Mutating a nanobody against a YD repeat-containing protein

The target is a YD repeat-containing protein from Thermomonosporaceae, possibly just one domain of it. The nanobody sits on a patch of strands and loops that includes the target's C-terminal end.

Target sequence: MGHLLNEPVRTEHDPAGRLTAYEWRGARYAVDRVLKTYGSGDEARVYRVRVTGAEGVAIAELGRDEDRWRLRHVFSA

Starting binder: EVQLVESGGGLVQPGGSLRLSCAASGRTISDYNMAWFRQAPGQEREFVAGIVSKIDYTLYADSVRGRFTNSRDNSKNTLYLQMNSLRAEDTAVYYCAAQDIGRIPFINREKSYDYWGQGTLVTVSS

This is the structural model for those sequences.
């Protein structure tokens, strides 16, 4: 069972539009790898990502609604 | 609350293999993210491998990637660490740890783990 947060976050993207980082509660989390995406049609709405922050490595899920990104979960134990 | 007991440590030659077990009781291991840490004499405890149980994802420390394999047997409520191609620098007491679901954890951070076993000694020596 994950830790549900559903908080807005700012995101960074590369020139191809791929998610490369997010900022949450003043800390930056670099996206090391997109593990899985979910969506309708050809547009992903949820991204499960492995991220590295200052305190270590975590797995998180981000939700996307148009231009708005939210941190849905951090997969804790 | 979960209790963890490590076993399978011993003396092995360089290049050899060993499988550690972490038997859990009190709670089902699928309810926890779990990890192996190790501590050599005079050193801080260091992360070895950790599993995010909900998605069955394993993170390995760079020093062991490709040599060690983390796995679980839920029917035996046991976490395993298969250690191959062992080296002298792998000599340490190995600890099994579990972190409670619902916390904001970091997989490789010692302070994110709530429950610890007492350790099993692995000695890699010729």
């Amino acid at each position: 069972m994950g830790h549900l947060l559903n908080e807005p976050v700012r995101t960074e993207h590369d020139p191809a539009g791929r998610l490369t980082a997010y900022e949450w509660r003043g800390a930056r989390y670099a996206v090391d790898r997109v593990l899985k995406t979910y969506g309708s049609g050809d547009e992903a709405r949820v991204y499960r990502v492995r991220v590295t922050g200052a305190e270590g490595v975590a797995i998180a899920e981000l939700g996307r609604d148009e231009d708005r990104w939210r941190l849905r979960h951090v997969f804790s134990a | 609350e979960v209790q963890l007991v490590e076993s399978g440590g011993g003396l092995v030659q360089p290049g050899g293999s060993l499988r550690l077990s972490c038997a859990a009781s009190g709670r089902t291991i699928s309810d926890y993210n779990m990890a192996w840490f190790r501590q050599a004499p005079g050193q801080e405890r260091e992360f070895v491998a950790g599993i995010v149980s909900k998605i069955d994802y394993t993170l390995y420390a760079d020093s062991v990637r490709g040599r060690f394999t983390n796995s679980r047997d839920n029917s035996k409520n046991t976490l395993y660490l298969q250690m191959n191609s062992l080296r002298a620098e792998d000599t340490a007491v190995y600890y099994c740890a579990a972190q409670d679901i619902g916390r904001i954890p970091f997989i490789n951070r010692e302070k994110s783990y709530d429950y610890w076993g007492q350790g099993t000694l692995v000695t890699v020596s010729s």

Every structure and effect described here comes from computation, not measurement. Residues are numbered sequentially along each chain, without an antibody numbering scheme.

At the start, the binder's CDR2 loop lays Ile55 and Tyr57 against target Ile59 and its neighbours. In CDR3, Phe106 rests on the target stretch from Glu55 to Ala58, and Ile107 forms a backbone-to-backbone hydrogen bond with target Val57. All mutations are in the binder, and each mutant is compared with the baseline, meaning the best design so far.

1. After K54Q, D100G, I101F and I104G, the binder is predicted to bind tighter. In CDR2, Gln54 keeps the lysine's contact with target Phe75, reaches target Met1 and hydrogen-bonds to the backbone of target Gly2. In CDR3, Phe101 meets target Ala77 where isoleucine met Met1, and Gly100 grazes Ala77 where aspartate had no steady partner. Binder position 104 gives up target Trp24 for a light touch on Ser76, while binder Pro105 shifts from target Phe75 and Ser76 toward Ala58. The glycines may let the loop settle differently, but no single mutation can take the credit. All four carry forward.

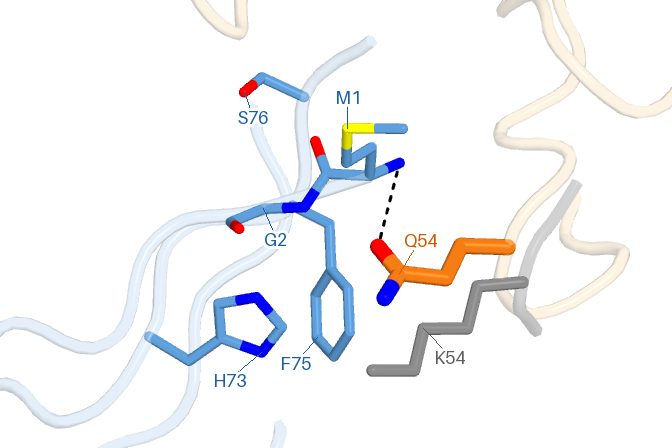
K54Q near target Met1, Gly2 and Phe75, with the old side chain gray, the new one orange and target residues blue. Throughout, dashed lines are the polar contacts of just the one model drawn; only those that persist from model to model count as bonds in the text.

2. Predicted binding after I55W, F101R, P105K and N108V is much weaker. In the baseline, binder Ile55 fits against target Arg48, Ile59 and Phe75, where tryptophan may be too bulky. Binder Phe101 and Pro105 have nonpolar partners that seem ill suited to positive charges, and valine lacks the polar side chain of binder Asn108, which hydrogen-bonds to the backbone of target Val57. The mutant cannot be placed reliably on the target, so these explanations are inferences from the old contacts. The baseline stays.

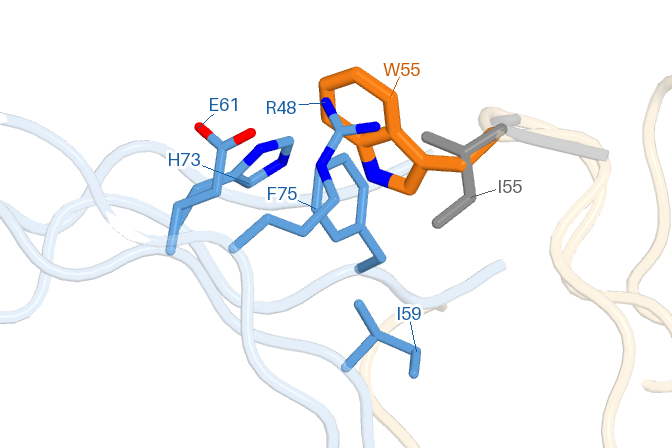
I55W laid onto the baseline pose, near target Arg48, Ile59 and Phe75.

3. Against the baseline, the computed outcome for P105I and F106L is a large loss. Binder Pro105 lies against target Ala58 and Val74, and binder Phe106 covers target Tyr29 and Glu55 through Ala58. Proline restricts a loop's shape, while a flat aromatic ring can lie broadly over exposed backbone. The replacements remain hydrophobic but plausibly lose both features. No dependable pose emerges, and both are dropped.

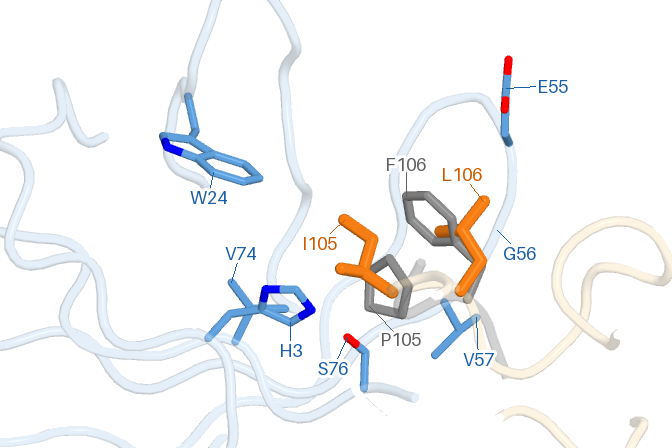
P105I and F106L, with target Glu55, Gly56, Val57 and Val74.

4. Honestly, the G100T, G104R and F106L mutant looks like a big step backward in the prediction. Binder Gly100 and Gly104 only brush target Ala77 and Ser76, respectively, but adding side chains could crowd or stiffen CDR3. F106L appears again, which casts suspicion on losing the ring without isolating it. The new contacts are uncertain, and the baseline holds.

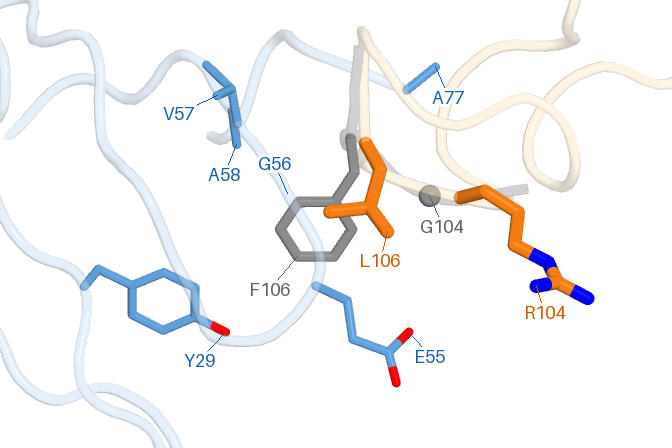
F106L and G104R, with target Tyr29, Glu55 through Ala58, and Ala77.

5. After Q99K, N108D and D114Q, all in CDR3, the binder is expected to bind tighter. Binder Lys99 hydrogen-bonds to the backbone of target Ser76, where glutamine only grazed Ala77; a lysine amine is a natural donor for a backbone carbonyl. Binder Asp108 keeps the hydrogen bond and packing with target Val57 and adds Gly56. Binder position 114 has no steady contact either way. Target Ser76 also gains hydrogen bonds with binder Asn33 and the Pro105 backbone, plus contact with binder Val52. That network may outweigh the packing lost from binder Pro105 to target Ala58 and Val74, and from binder Phe106 to Ala58. This mutant becomes the baseline.

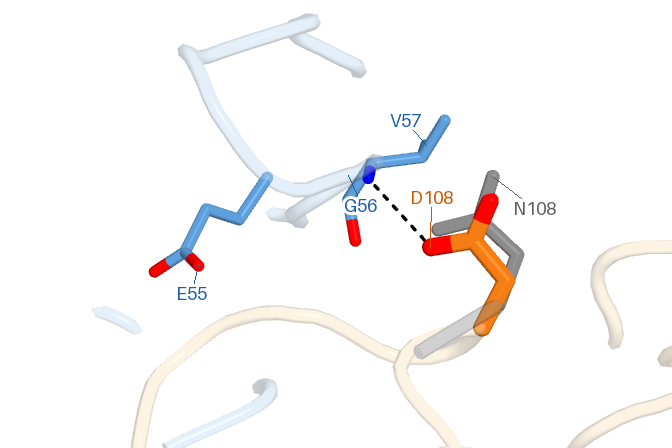
N108D beside target Glu55, Gly56 and Val57.

6. Modelled binding after I55S, Y57R, F101L and R109H is far weaker. Binder Tyr57 normally rests on target Leu35 and Ile59 and hydrogen-bonds to target Arg50, so an arginine there could bring like charges together. Serine removes most of binder Ile55's nonpolar surface, and a mostly neutral histidine is unlikely to preserve binder Arg109's salt bridge with target Glu55. Binder Phe101 has only light contacts to lose. With no trustworthy pose, the blame cannot be divided, and nothing is kept.

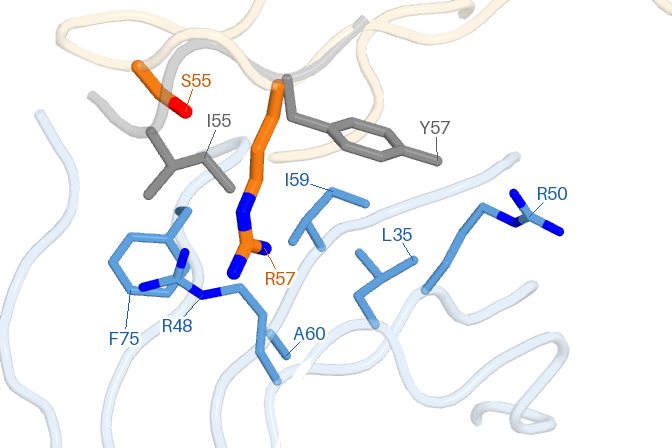
Y57R and I55S laid onto the baseline pose, near target Leu35, Arg48, Arg50 and Ile59.

7. The predicted outcome for Q54A and I107S, relative to the baseline, is a heavy loss. Binder Gln54 touches target Met1 and Phe75, which alanine may not reach. Binder Ile107 pairs its backbone with target Val57 while leaning on target Ile59 and Ser76. Serine has the same backbone groups, but the pairing may need a hydrophobic side chain to hold it in place. The mutant's placement is uncertain, and it is discarded.

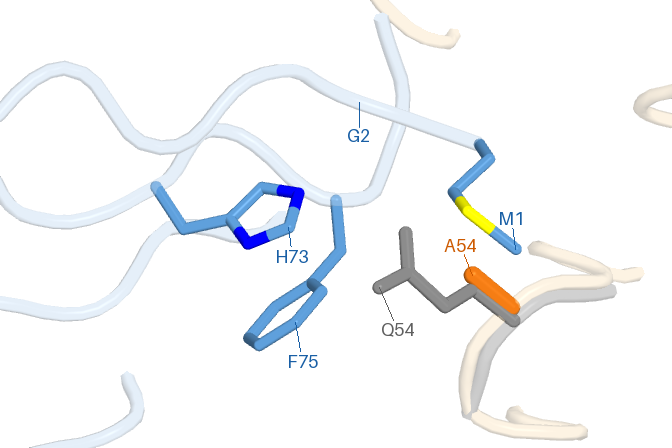
Q54A laid onto the baseline pose, near target Met1, Gly2 and Phe75.

8. The I55W and F106I mutant looks like a major step backward in modelled binding. Both positions stay hydrophobic, so shape is the likely issue. Tryptophan adds bulk beside target Arg48, Ile59 and Phe75, while isoleucine replaces a ring that spans target Tyr29, Gly53 and Glu55 through Val57. No reliable complex shows which matters more, and the baseline is unchanged.

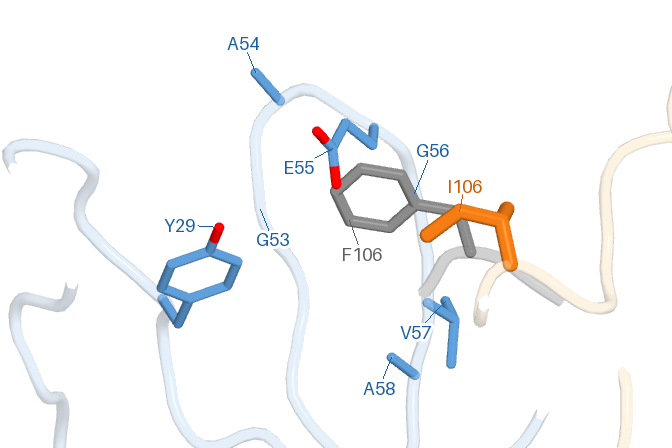
F106I, with target Tyr29 and Gly53 through Ala58.

9. After Q54I and S112E, the binder is predicted to hold on more tightly. Binder Ile54 loses target Met1 but keeps Phe75, a good partner for a nonpolar side chain. Position 112, in CDR3, makes no steady target contact before or after. Elsewhere, binder Phe106 regains target Ala58, and binder Lys99 loses its hydrogen bond to target Ser76. These mixed changes do not clearly explain the gain. Both mutations join the baseline.

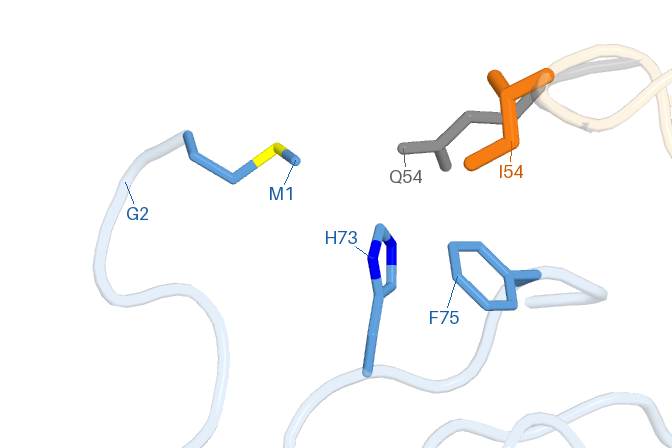
Q54I beside target Met1, Gly2, His73 and Phe75.

10. Computed binding after P105W and F106H is much weaker. Binder Trp105 keeps the backbone hydrogen bond to target Ser76 and adds contacts with target His3, Trp24, Val74 and Ala77. The smaller, more polar binder His106 still touches target Glu55 through Val57 but loses Tyr29, Gly53 and Ala58, and binder Asp108 slips off target Gly56. New contacts need not mean a better interface: here they apparently fail to repay the loss of the phenyl ring, the proline's rigidity, or both. Neither mutation is kept.

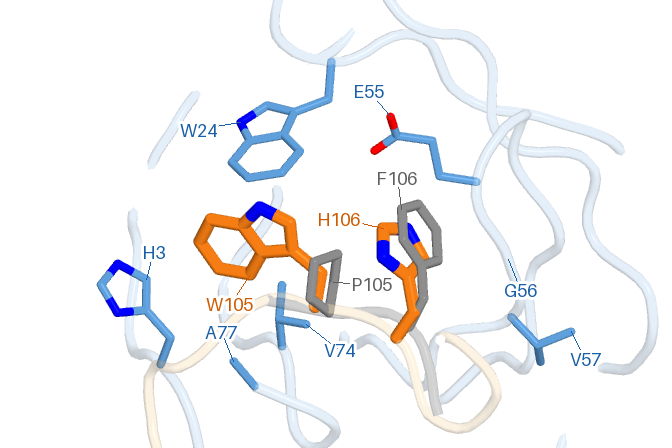
F106H and P105W, with target His3, Trp24, Glu55 through Val57, and Val74.

11. Compared with the baseline, G104W and R109Y give a large predicted loss. Binder Gly104 skims target Ser76 and Ala77, and the loop may have no room there for tryptophan. Tyrosine at binder position 109 cannot supply the positive charge that pairs with target Glu55. Either could account for the lack of a well-defined pose, and the baseline stands.

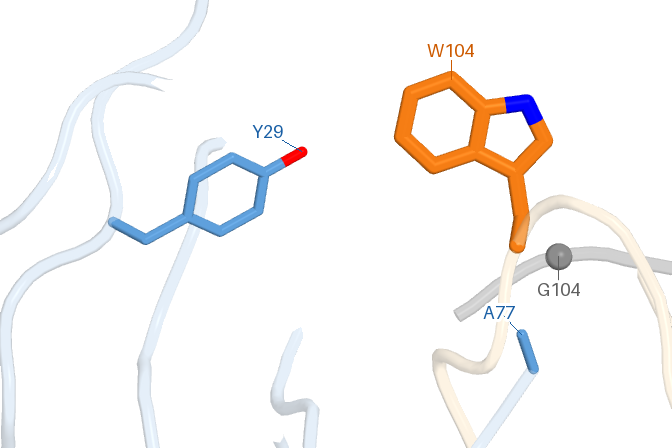
G104W laid onto the baseline pose, near target Tyr29 and Ala77.

12. Honestly, the N33S, I55S and D108L mutant looks like a long step backward in predicted binding. Binder Asn33, in CDR1, and Asp108 hydrogen-bond to the target backbone at Ser76 and Val57, respectively. Serine may be too short for the first job, and leucine's side chain cannot hydrogen-bond at all. I55S again strips nonpolar surface from CDR2. The new contacts cannot be read with confidence, and the mutant is set aside.

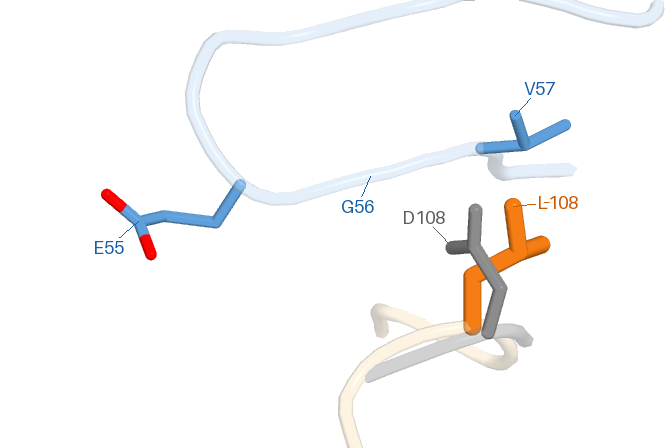
D108L laid onto the baseline pose, near target Glu55, Gly56 and Val57.

13. After N33D, Y57A and F101W, the binder is expected to bind far more loosely. Alanine removes both the ring and the hydroxyl of binder Tyr57, which engages target Leu35, Ile59 and Arg50. If binder Asn33 donates its hydrogen bond to target Ser76, aspartate cannot take over. Binder Phe101 only grazes target Ala77, so the effect of enlarging it is hard to judge, especially without a credible pose. None carries forward.

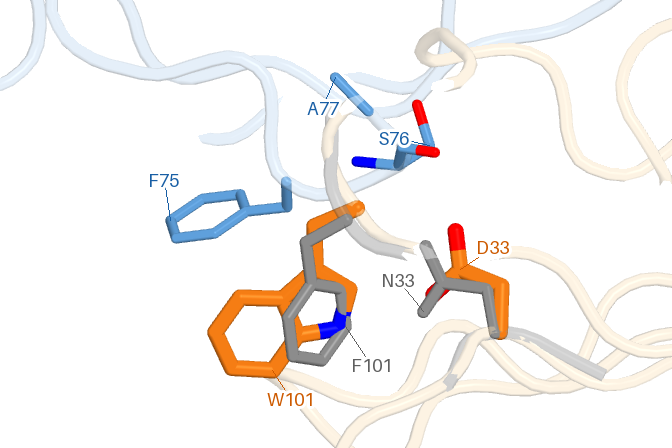
F101W and N33D laid onto the baseline pose, near target Phe75, Ser76 and Ala77.

14. Predicted binding after Y57T, F106H and D108I is far weaker. Threonine probably lacks the reach of binder Tyr57 toward target Arg50. The other mutations both alter CDR3's hold on target Gly56 and Val57, shrinking the ring and removing a polar side chain. No convincing arrangement is found, and the baseline remains.

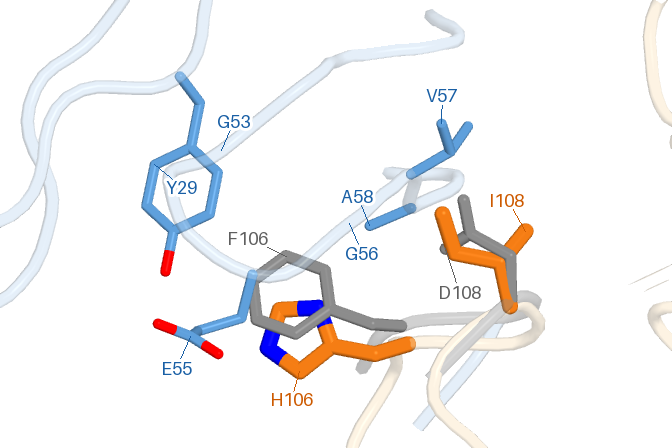
F106H and D108I laid onto the baseline pose, near target Tyr29, Gly53 and Glu55 through Ala58.

15. Set against the baseline, the modelled outcome for N33S and G104L is a large loss. Both binder positions sit by target Ser76, so shortening one and enlarging the other may upset the hydrogen bonds there. This fits the earlier losses involving N33S or a bulky residue at 104, though the pose is unresolved and neither mutation is tested alone. Both are rejected.

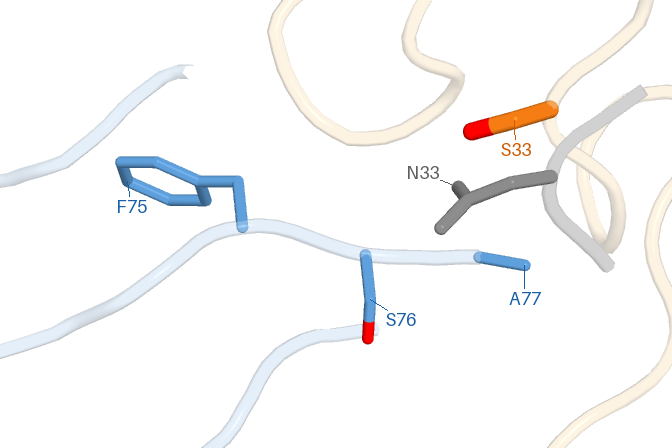
N33S beside target Phe75, Ser76 and Ala77.

16. The V52S, Y57F, P105S and F106N mutant looks like a severe setback in computed binding. Polar residues replace binder Val52, which touches target Phe75 and Ser76, and the broadly packed binder Phe106. Binder Ser105 lacks proline's constraint, and Phe57 lacks the hydroxyl that presumably bonds to target Arg50. Any of these could contribute, as the mutant has no settled position on the target. The baseline is retained.

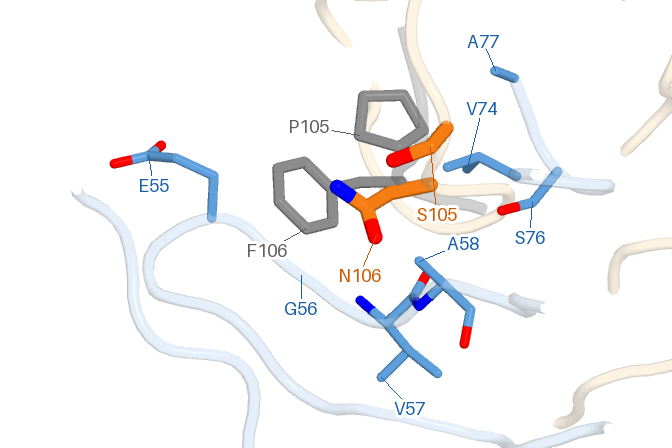
F106N and P105S laid onto the baseline pose, near target Glu55 through Ala58, Val74 and Ser76.

The best design overall is mutant 9, which is predicted to bind far better than the start and has a confidently modelled interface. It carries K54I, Q99K, D100G, I101F, I104G, N108D, S112E and D114Q.

Final binder: EVQLVESGGGLVQPGGSLRLSCAASGRTISDYNMAWFRQAPGQEREFVAGIVSIIDYTLYADSVRGRFTNSRDNSKNTLYLQMNSLRAEDTAVYYCAAKGFGRGPFIDREKEYQYWGQGTLVTVSS

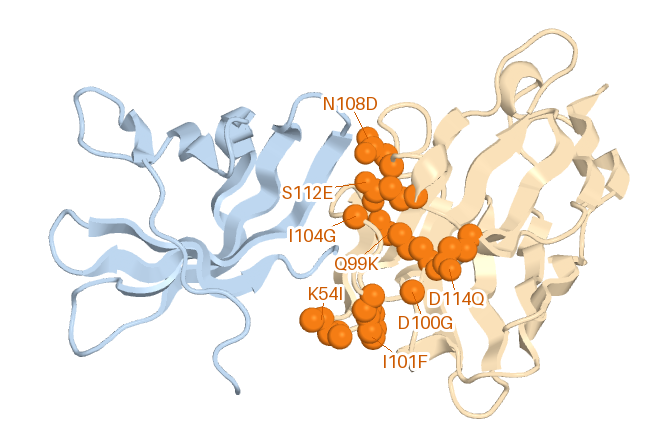
The final complex, with the target pale blue, the binder pale orange and side chains that differ from the start as orange spheres.

What does this target want? Because the mutations always come in groups, each preference is an inference. In CDR2, the predictions favor branched nonpolar side chains at 52, 54 and 55 around target Phe75, and a tyrosine at 57 that can both cover target Leu35 and Ile59 and bond to Arg50. In CDR3, they favor Phe106 spread over the target surface near Gly56, Ile107 paired with the backbone of target Val57, a small polar residue such as aspartate at 108, and Arg109 opposite target Glu55. Binder Asn33 and Pro105 hold target Ser76, with glycine preferred at binder position 104.

The predictions argue against replacing binder Phe106 or Pro105, adding bulk at 104, making Ile55 much larger or smaller, or removing the polar groups that meet the target backbone. They favor keeping that core and varying its margins, such as binder positions 54, 99 to 101, 112 and 114.